Scientist: The target is the transcriptional activator RfaH from Vibrio scophthalmi, possibly just one domain of it: MDEIYSASSDCKRWFLVRCKSKQEQRASLNFSNQMITSYYPTIGVLKTSRGKTTLKQEALFPGYLFVHLDISSNYASKVNNTFGVYGFVNFAGKPQMVIA

The starting antibody Fv, numbered sequentially along each chain, is: VH: QVQLVQSGAEVKKPGSSVKVSCKASGGRFIGMELSWVRQAPGQGLEWMGSILTFMDLKNYAQKFQGRVTITADESTSTAYMELSSLRSEDTAVYYCARWPGPGDGHWGQGTLVTVSS VL: DIQMTQSPSSVSASVGDRVTITCRASQGIGREFNWYQQKPGKAPKLLIYAADDLESGVPSRFSGSGSGTDFTLTISSLQPEDFATYYCQQDYNGQTFGQGTKVEIK

Colleague: All the structures and outcomes here come from prediction, not from measurement.

Scientist: Is heavy-chain F54I a gain or a loss for binding?

Colleague: A predicted loss. Phe54, in CDR-H2, lies against the target's Leu16, Phe61 and Tyr64, while isoleucine keeps only Phe61. A broad aromatic ring probably covers this hydrophobic patch in a way that a smaller, branched side chain cannot. The starting design remains the incumbent.

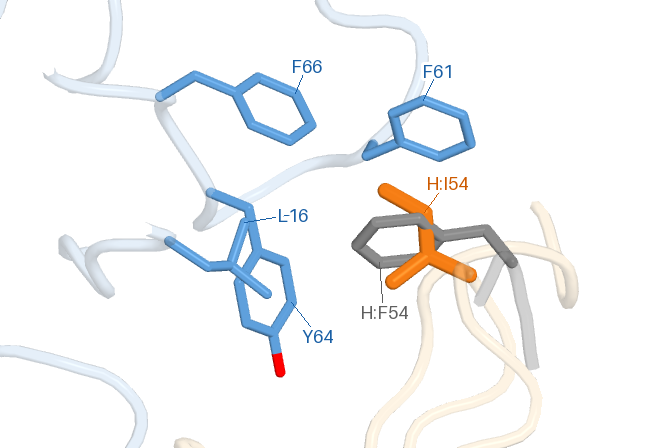
Heavy-chain F54I with the old side chain in gray, the new one in orange, and target Leu16, Phe61, Tyr64 and Phe66 in blue. Here and below, any dashes link polar atoms that lie close in one sampled model; the text goes by what most predictions agree on, which may be fewer bonds.

Scientist: What is the expected outcome of light-chain D53S relative to the incumbent?

Colleague: Likely comparable. Asp53, in CDR-L2, forms a salt bridge with the target's Lys20, and serine finds no lasting partner. Heavy-chain Pro102 also leaves the target's Ser21. The ion pair seems to contribute little, perhaps because water competes for both charges. Asp53 stays.

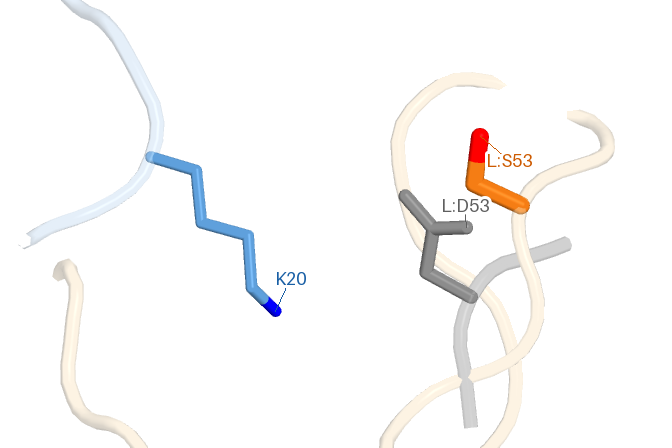
Light-chain D53S with target Lys20.

Scientist: Explain what heavy-chain L52N+M55L does to binding.

Colleague: It is predicted to impair binding severely. In the incumbent's CDR-H2, Leu52 rests on the target's Tyr64 and Met55 on Val98. The variant cannot be placed reliably, so there are no new contacts to read. A polar amide may suit that hydrophobic surface poorly, or leucine may lack methionine's reach, but the two effects cannot be separated. Both replacements are dropped.

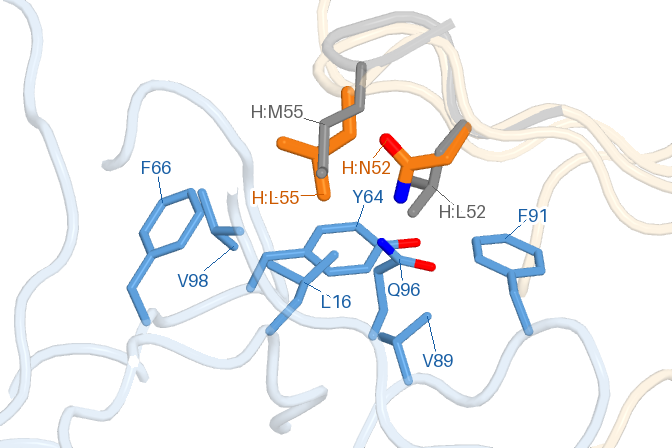
Heavy-chain L52N+M55L laid onto the earlier design's pose, with target residues including Tyr64 and Val98.

Scientist: Would the antibody bind better or worse after heavy-chain R28N?

Colleague: Neither; the prediction is similar. Arg28, in CDR-H1, hydrogen-bonds to the backbone of the target's Ala59, and asparagine bonds to the backbone of Leu60 instead. One backbone bond apparently substitutes for another, with no need for a positive charge. The incumbent keeps Arg28.

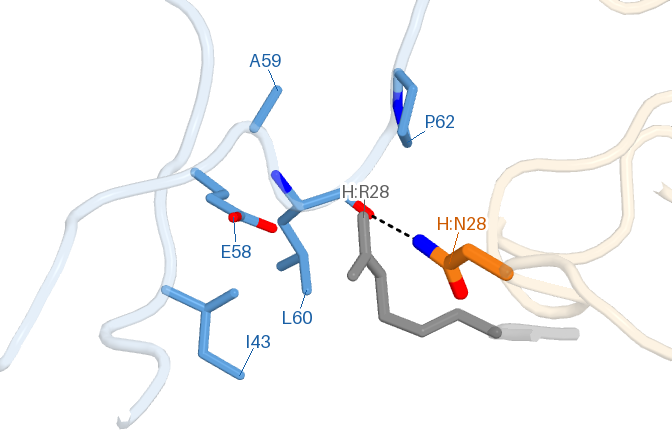
Heavy-chain R28N near target Glu58, Ala59 and Leu60.

Scientist: Where does heavy-chain G31A belong: stronger binder, weaker binder or no change?

Colleague: Stronger binder, as modelled. Gly31, in CDR-H1, only grazes the target's Leu60, Phe61, Pro62 and Tyr64, whereas alanine sets its methyl group against Phe61. Heavy-chain Arg28 gains packing with the target's Leu60 and light-chain Asp91 with Tyr86, although heavy-chain Pro102 loses Ser21. The methyl plausibly fills a small gap and may steady the loop. This variant becomes the incumbent.

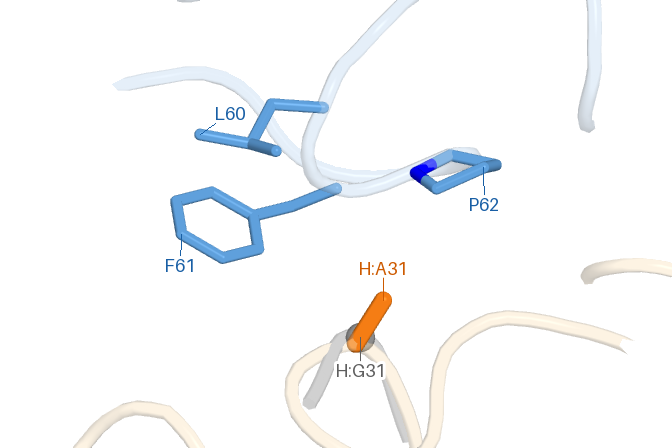
Heavy-chain G31A beside target Leu60, Phe61 and Pro62.

Scientist: Does light-chain D53R come out as a gain or a loss?

Colleague: A loss, by prediction. The salt bridge to the target's Lys20 goes, and arginine hydrogen-bonds to the backbone of Asn80. Light-chain Asp91 loses its hydrogen bond and packing with the target's Tyr86, and heavy-chain Arg28 its packing with Leu60. Since serine is tolerated here, the missing bridge is an unlikely cause on its own. More plausibly, a long, positive side chain near Lys20 shifts the fit. Asp53 is retained.

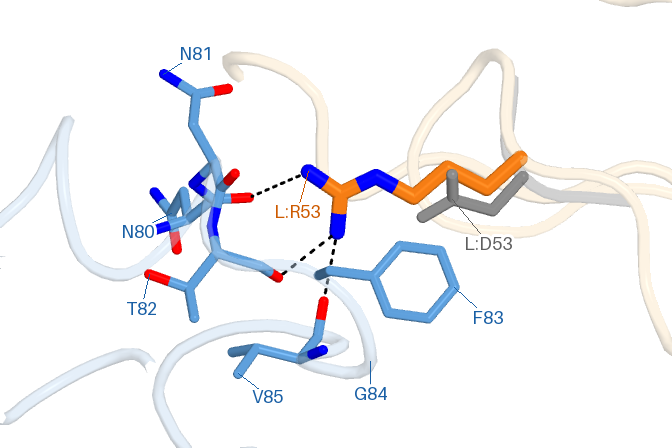
Light-chain D53R, with the old binder laid onto the new pose, near target Asn80 through Val85.

Scientist: Give the expected result of light-chain G30N against the incumbent.

Colleague: Likely improved. Gly30, in CDR-L1, has no consistent contact, while asparagine just brushes the target's Asn80. Heavy-chain Pro102 also returns to the target's Ser21. A polar side chain is a reasonable neighbor for Asn80, but such light contact does not fully explain the gain. Asn30 is carried forward with heavy-chain Ala31.

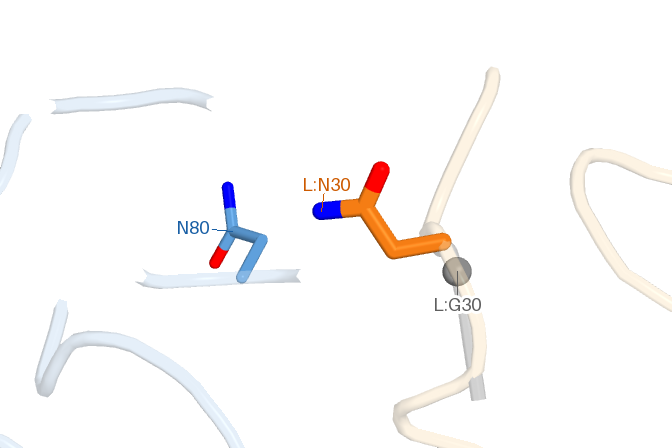
Light-chain G30N with target Asn80.

Scientist: What does heavy-chain R28L do to binding?

Colleague: It impairs binding in the prediction. Arg28 now hydrogen-bonds to the backbone of both Ala59 and Leu60 on the target, and leucine merely skims Leu60. Taken with the tolerated asparagine, this suggests that the position needs a side chain able to donate a hydrogen bond. The incumbent stands.

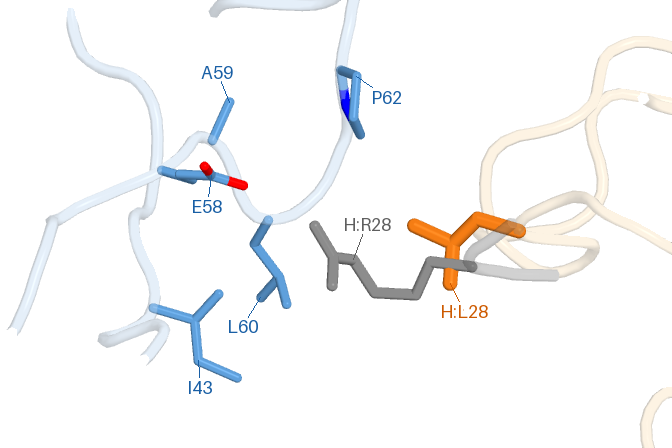
Heavy-chain R28L near target Ala59, Leu60 and Pro62.

Scientist: Would binding be better or worse with heavy-chain L52I+P102S?

Colleague: Better, according to the prediction. Ile52 keeps leucine's contact with the target's Tyr64 and adds Val89. In CDR-H3, Pro102 sits against the target's Lys20 and Ser21, while serine hardly reaches Ser21. However, neighboring Gly101 gains a backbone-to-backbone hydrogen bond with Ser21. Heavy-chain Trp99 also picks up the target's Cys19, and light-chain Asn30 settles against Asn80.

Isoleucine's branching may fit the hydrophobic surface more closely, and removing proline may let CDR-H3 adjust. Neither replacement is seen alone, so the credit goes to the pair, and both enter the incumbent.

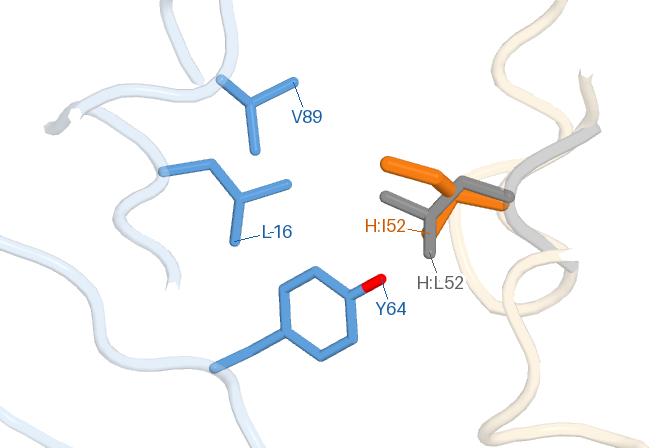
Heavy-chain L52I with target Leu16, Tyr64 and Val89.

Scientist: Sort heavy-chain K58L as stronger, weaker or unchanged.

Colleague: Unchanged, as computed. At this CDR-H2 position, lysine and leucine both make only glancing contact with the target's Phe91. Extra hydrophobicity presumably offers little when the side chain is so loosely engaged. Lys58 stays.

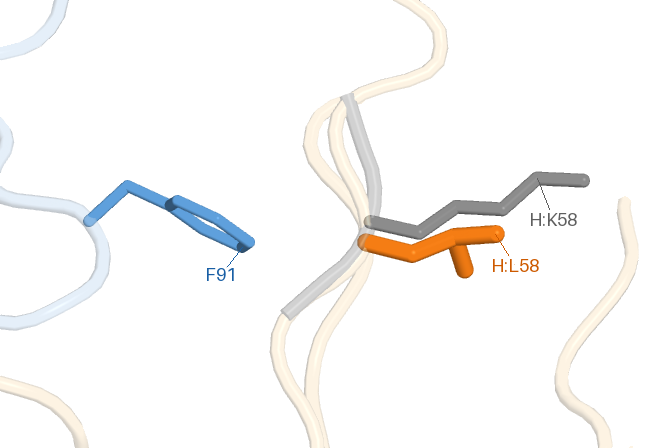
Heavy-chain K58L with target Phe91.

Scientist: Is light-chain Y49F+D53S a gain or a loss, in your view?

Colleague: Seemingly neither; it is a predicted wash. Tyr49, a framework residue, lies against the target's Lys20 and Tyr86 and hydrogen-bonds to the Lys20 backbone. Phenylalanine preserves the packing but lacks the hydroxyl for that bond, and Ser53 again gives up the salt bridge. Both polar links to Lys20 appear dispensable, at least while the ring remains. Neither replacement is adopted.

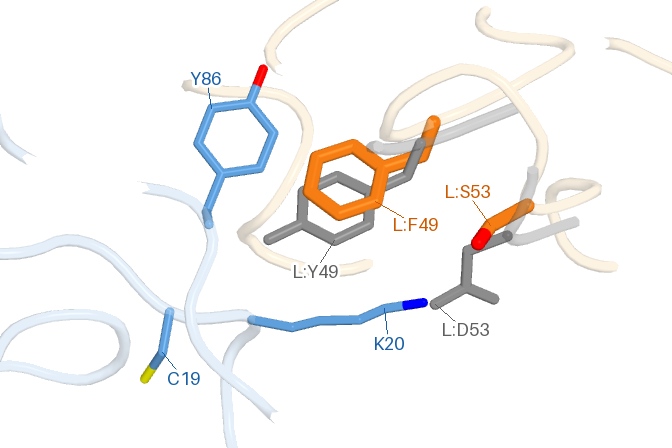
Light-chain Y49F+D53S with target Cys19, Lys20 and Tyr86.

Scientist: What is expected of heavy-chain R28L now that the incumbent carries Ile52 and Ser102?

Colleague: Likely impaired. Here Arg28 both packs against the target's Leu60 and bonds to the backbone of Ala59 and Leu60. Leucine loses those bonds and makes only faint contact with Leu60. The same result in two backgrounds supports a need for hydrogen bonding, so Arg28 remains.

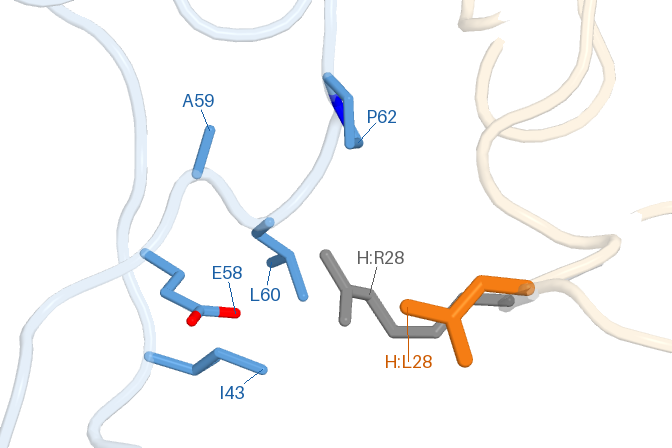
Heavy-chain R28L with target Ile43, Glu58, Ala59, Leu60 and Pro62.

Scientist: Explain the effect of heavy-chain L57Q on binding.

Colleague: It is expected to impair binding. Leu57, in CDR-H2, contacts the target's Phe91 and Gln96, but glutamine holds only Gln96. Elsewhere, heavy-chain Ile30 gains the target's Phe61, and light-chain Asp91 gains a backbone hydrogen bond to Arg18. Against that, heavy-chain Trp99 loses Cys19, while light-chain Asn30 and Tyr49 lose their packing with Asn80 and Lys20, respectively. A nonpolar partner for Phe91 probably helps seat the whole antibody. Leu57 is kept.

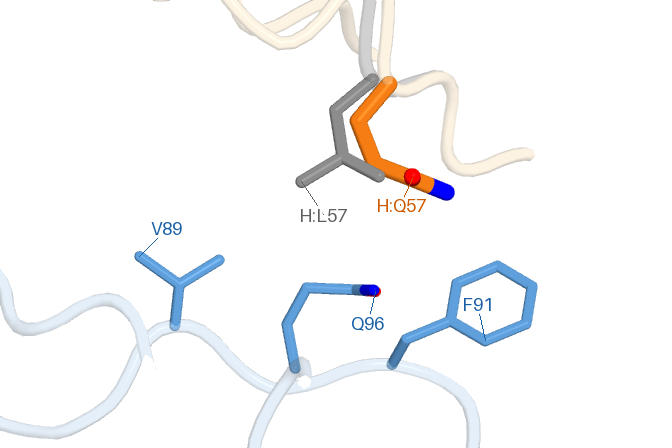
Heavy-chain L57Q with target Val89, Phe91 and Gln96.

Scientist: Would the antibody bind better or worse after heavy-chain I52E?

Colleague: Far worse, the prediction says. Ile52 nestles against the target's Tyr64 and Val89, and with glutamate no trustworthy binding arrangement emerges. Burying a charge among hydrophobic residues is costly, which is the likely reason. That fits the earlier setback with Asn52, although that variant also carries M55L. The incumbent is unchanged.

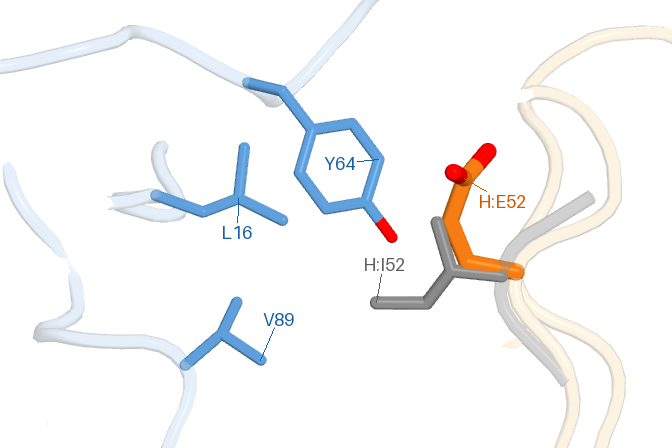
Heavy-chain I52E laid onto the earlier design's pose, with target Leu16, Tyr64 and Val89.

Scientist: Which bin takes heavy-chain A31I+W99N: stronger, weaker or no change?

Colleague: Predicted weaker. Ala31 touches the target's Phe61, but isoleucine holds no stable contact. Trp99, in CDR-H3, spans the target's Arg18, Cys19 and Tyr86, whereas asparagine only grazes Tyr64. Heavy-chain Met32 gains the target's Phe61 and Pro62, and heavy-chain Met55 gains Phe66. Meanwhile, heavy-chain Arg28 loses its bond to Leu60, heavy-chain Ile52 leaves Tyr64, and light-chain Asn30 leaves Asn80.

Isoleucine may be too bulky where alanine fits, and asparagine may be too small to replace tryptophan's flat surface. Either could be responsible, and neither is kept.

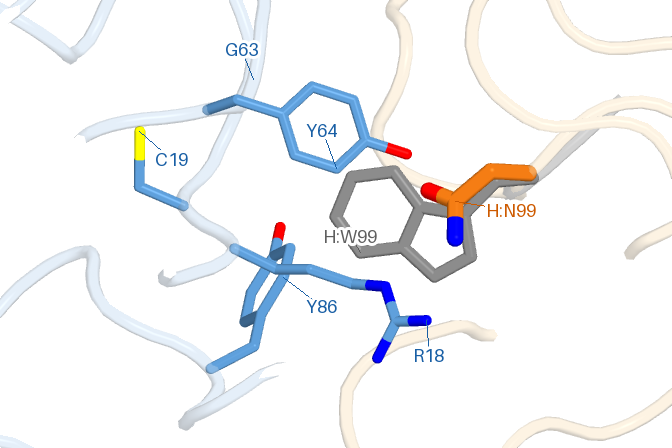
Heavy-chain W99N with target residues including Arg18, Cys19, Tyr64 and Tyr86.

Scientist: Is heavy-chain N59S a gain or a loss?

Colleague: Seemingly neither, with similar binding predicted. Asn59, in CDR-H2, leans on the target's Phe91, and the shorter serine makes no regular contact. This appears to be a minor part of the interface, so the incumbent keeps Asn59.

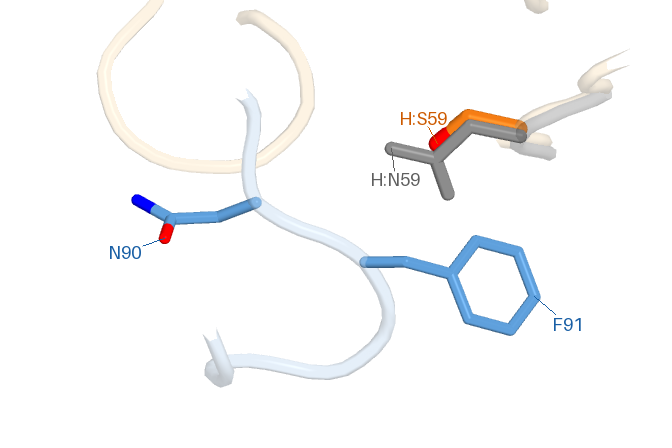
Heavy-chain N59S with target Asn90 and Phe91.

Scientist: Which design is best overall?

Colleague: The one carrying heavy-chain G31A+L52I+P102S and light-chain G30N. It is predicted to bind far better than the starting design, though confidence in its interface is only moderate. Its sequence is: VH: QVQLVQSGAEVKKPGSSVKVSCKASGGRFIAMELSWVRQAPGQGLEWMGSIITFMDLKNYAQKFQGRVTITADESTSTAYMELSSLRSEDTAVYYCARWPGSGDGHWGQGTLVTVSS VL: DIQMTQSPSSVSASVGDRVTITCRASQGINREFNWYQQKPGKAPKLLIYAADDLESGVPSRFSGSGSGTDFTLTISSLQPEDFATYYCQQDYNGQTFGQGTKVEIK

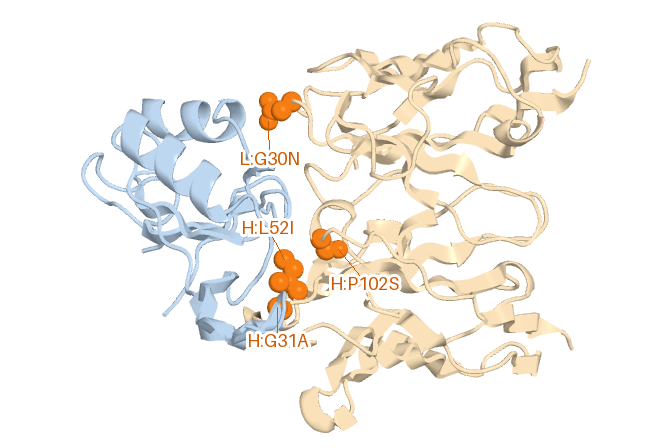
The final complex, with the target in pale blue, the binder in pale orange, and side chains that differ from the start as orange spheres.

Scientist: What does this target want from a binder?

Colleague: The predictions favor close nonpolar packing over the target's Leu16, Phe61, Tyr64, Val89 and Phe91. On the heavy chain, that means an aromatic ring at 54, a branched hydrophobe at 52, leucine at 57 and a small alanine at 31. Heavy-chain position 28 does best with a hydrogen-bond donor for the target backbone at Ala59 and Leu60.

Around the target's Arg18 and Tyr86, the best model uses heavy-chain Trp99, a salt bridge from heavy-chain Glu33 to Arg18, and light-chain residues 32 to 34, 49, 50 and 91 gathered around Tyr86. None of these contacts is tested in isolation. Asparagine is favored over glycine at light-chain 30, and heavy-chain Ser102 is supported only together with Ile52. There seems to be some freedom at heavy-chain 58 and 59 and in the polar links to the target's Lys20.

Above all, the predictions argue against a negative charge, and probably a polar side chain, at heavy-chain 52. They also disfavor heavy-chain Ile54, Gln57 and Leu28, the pairing of heavy-chain Ile31 with Asn99, and arginine at light-chain 53.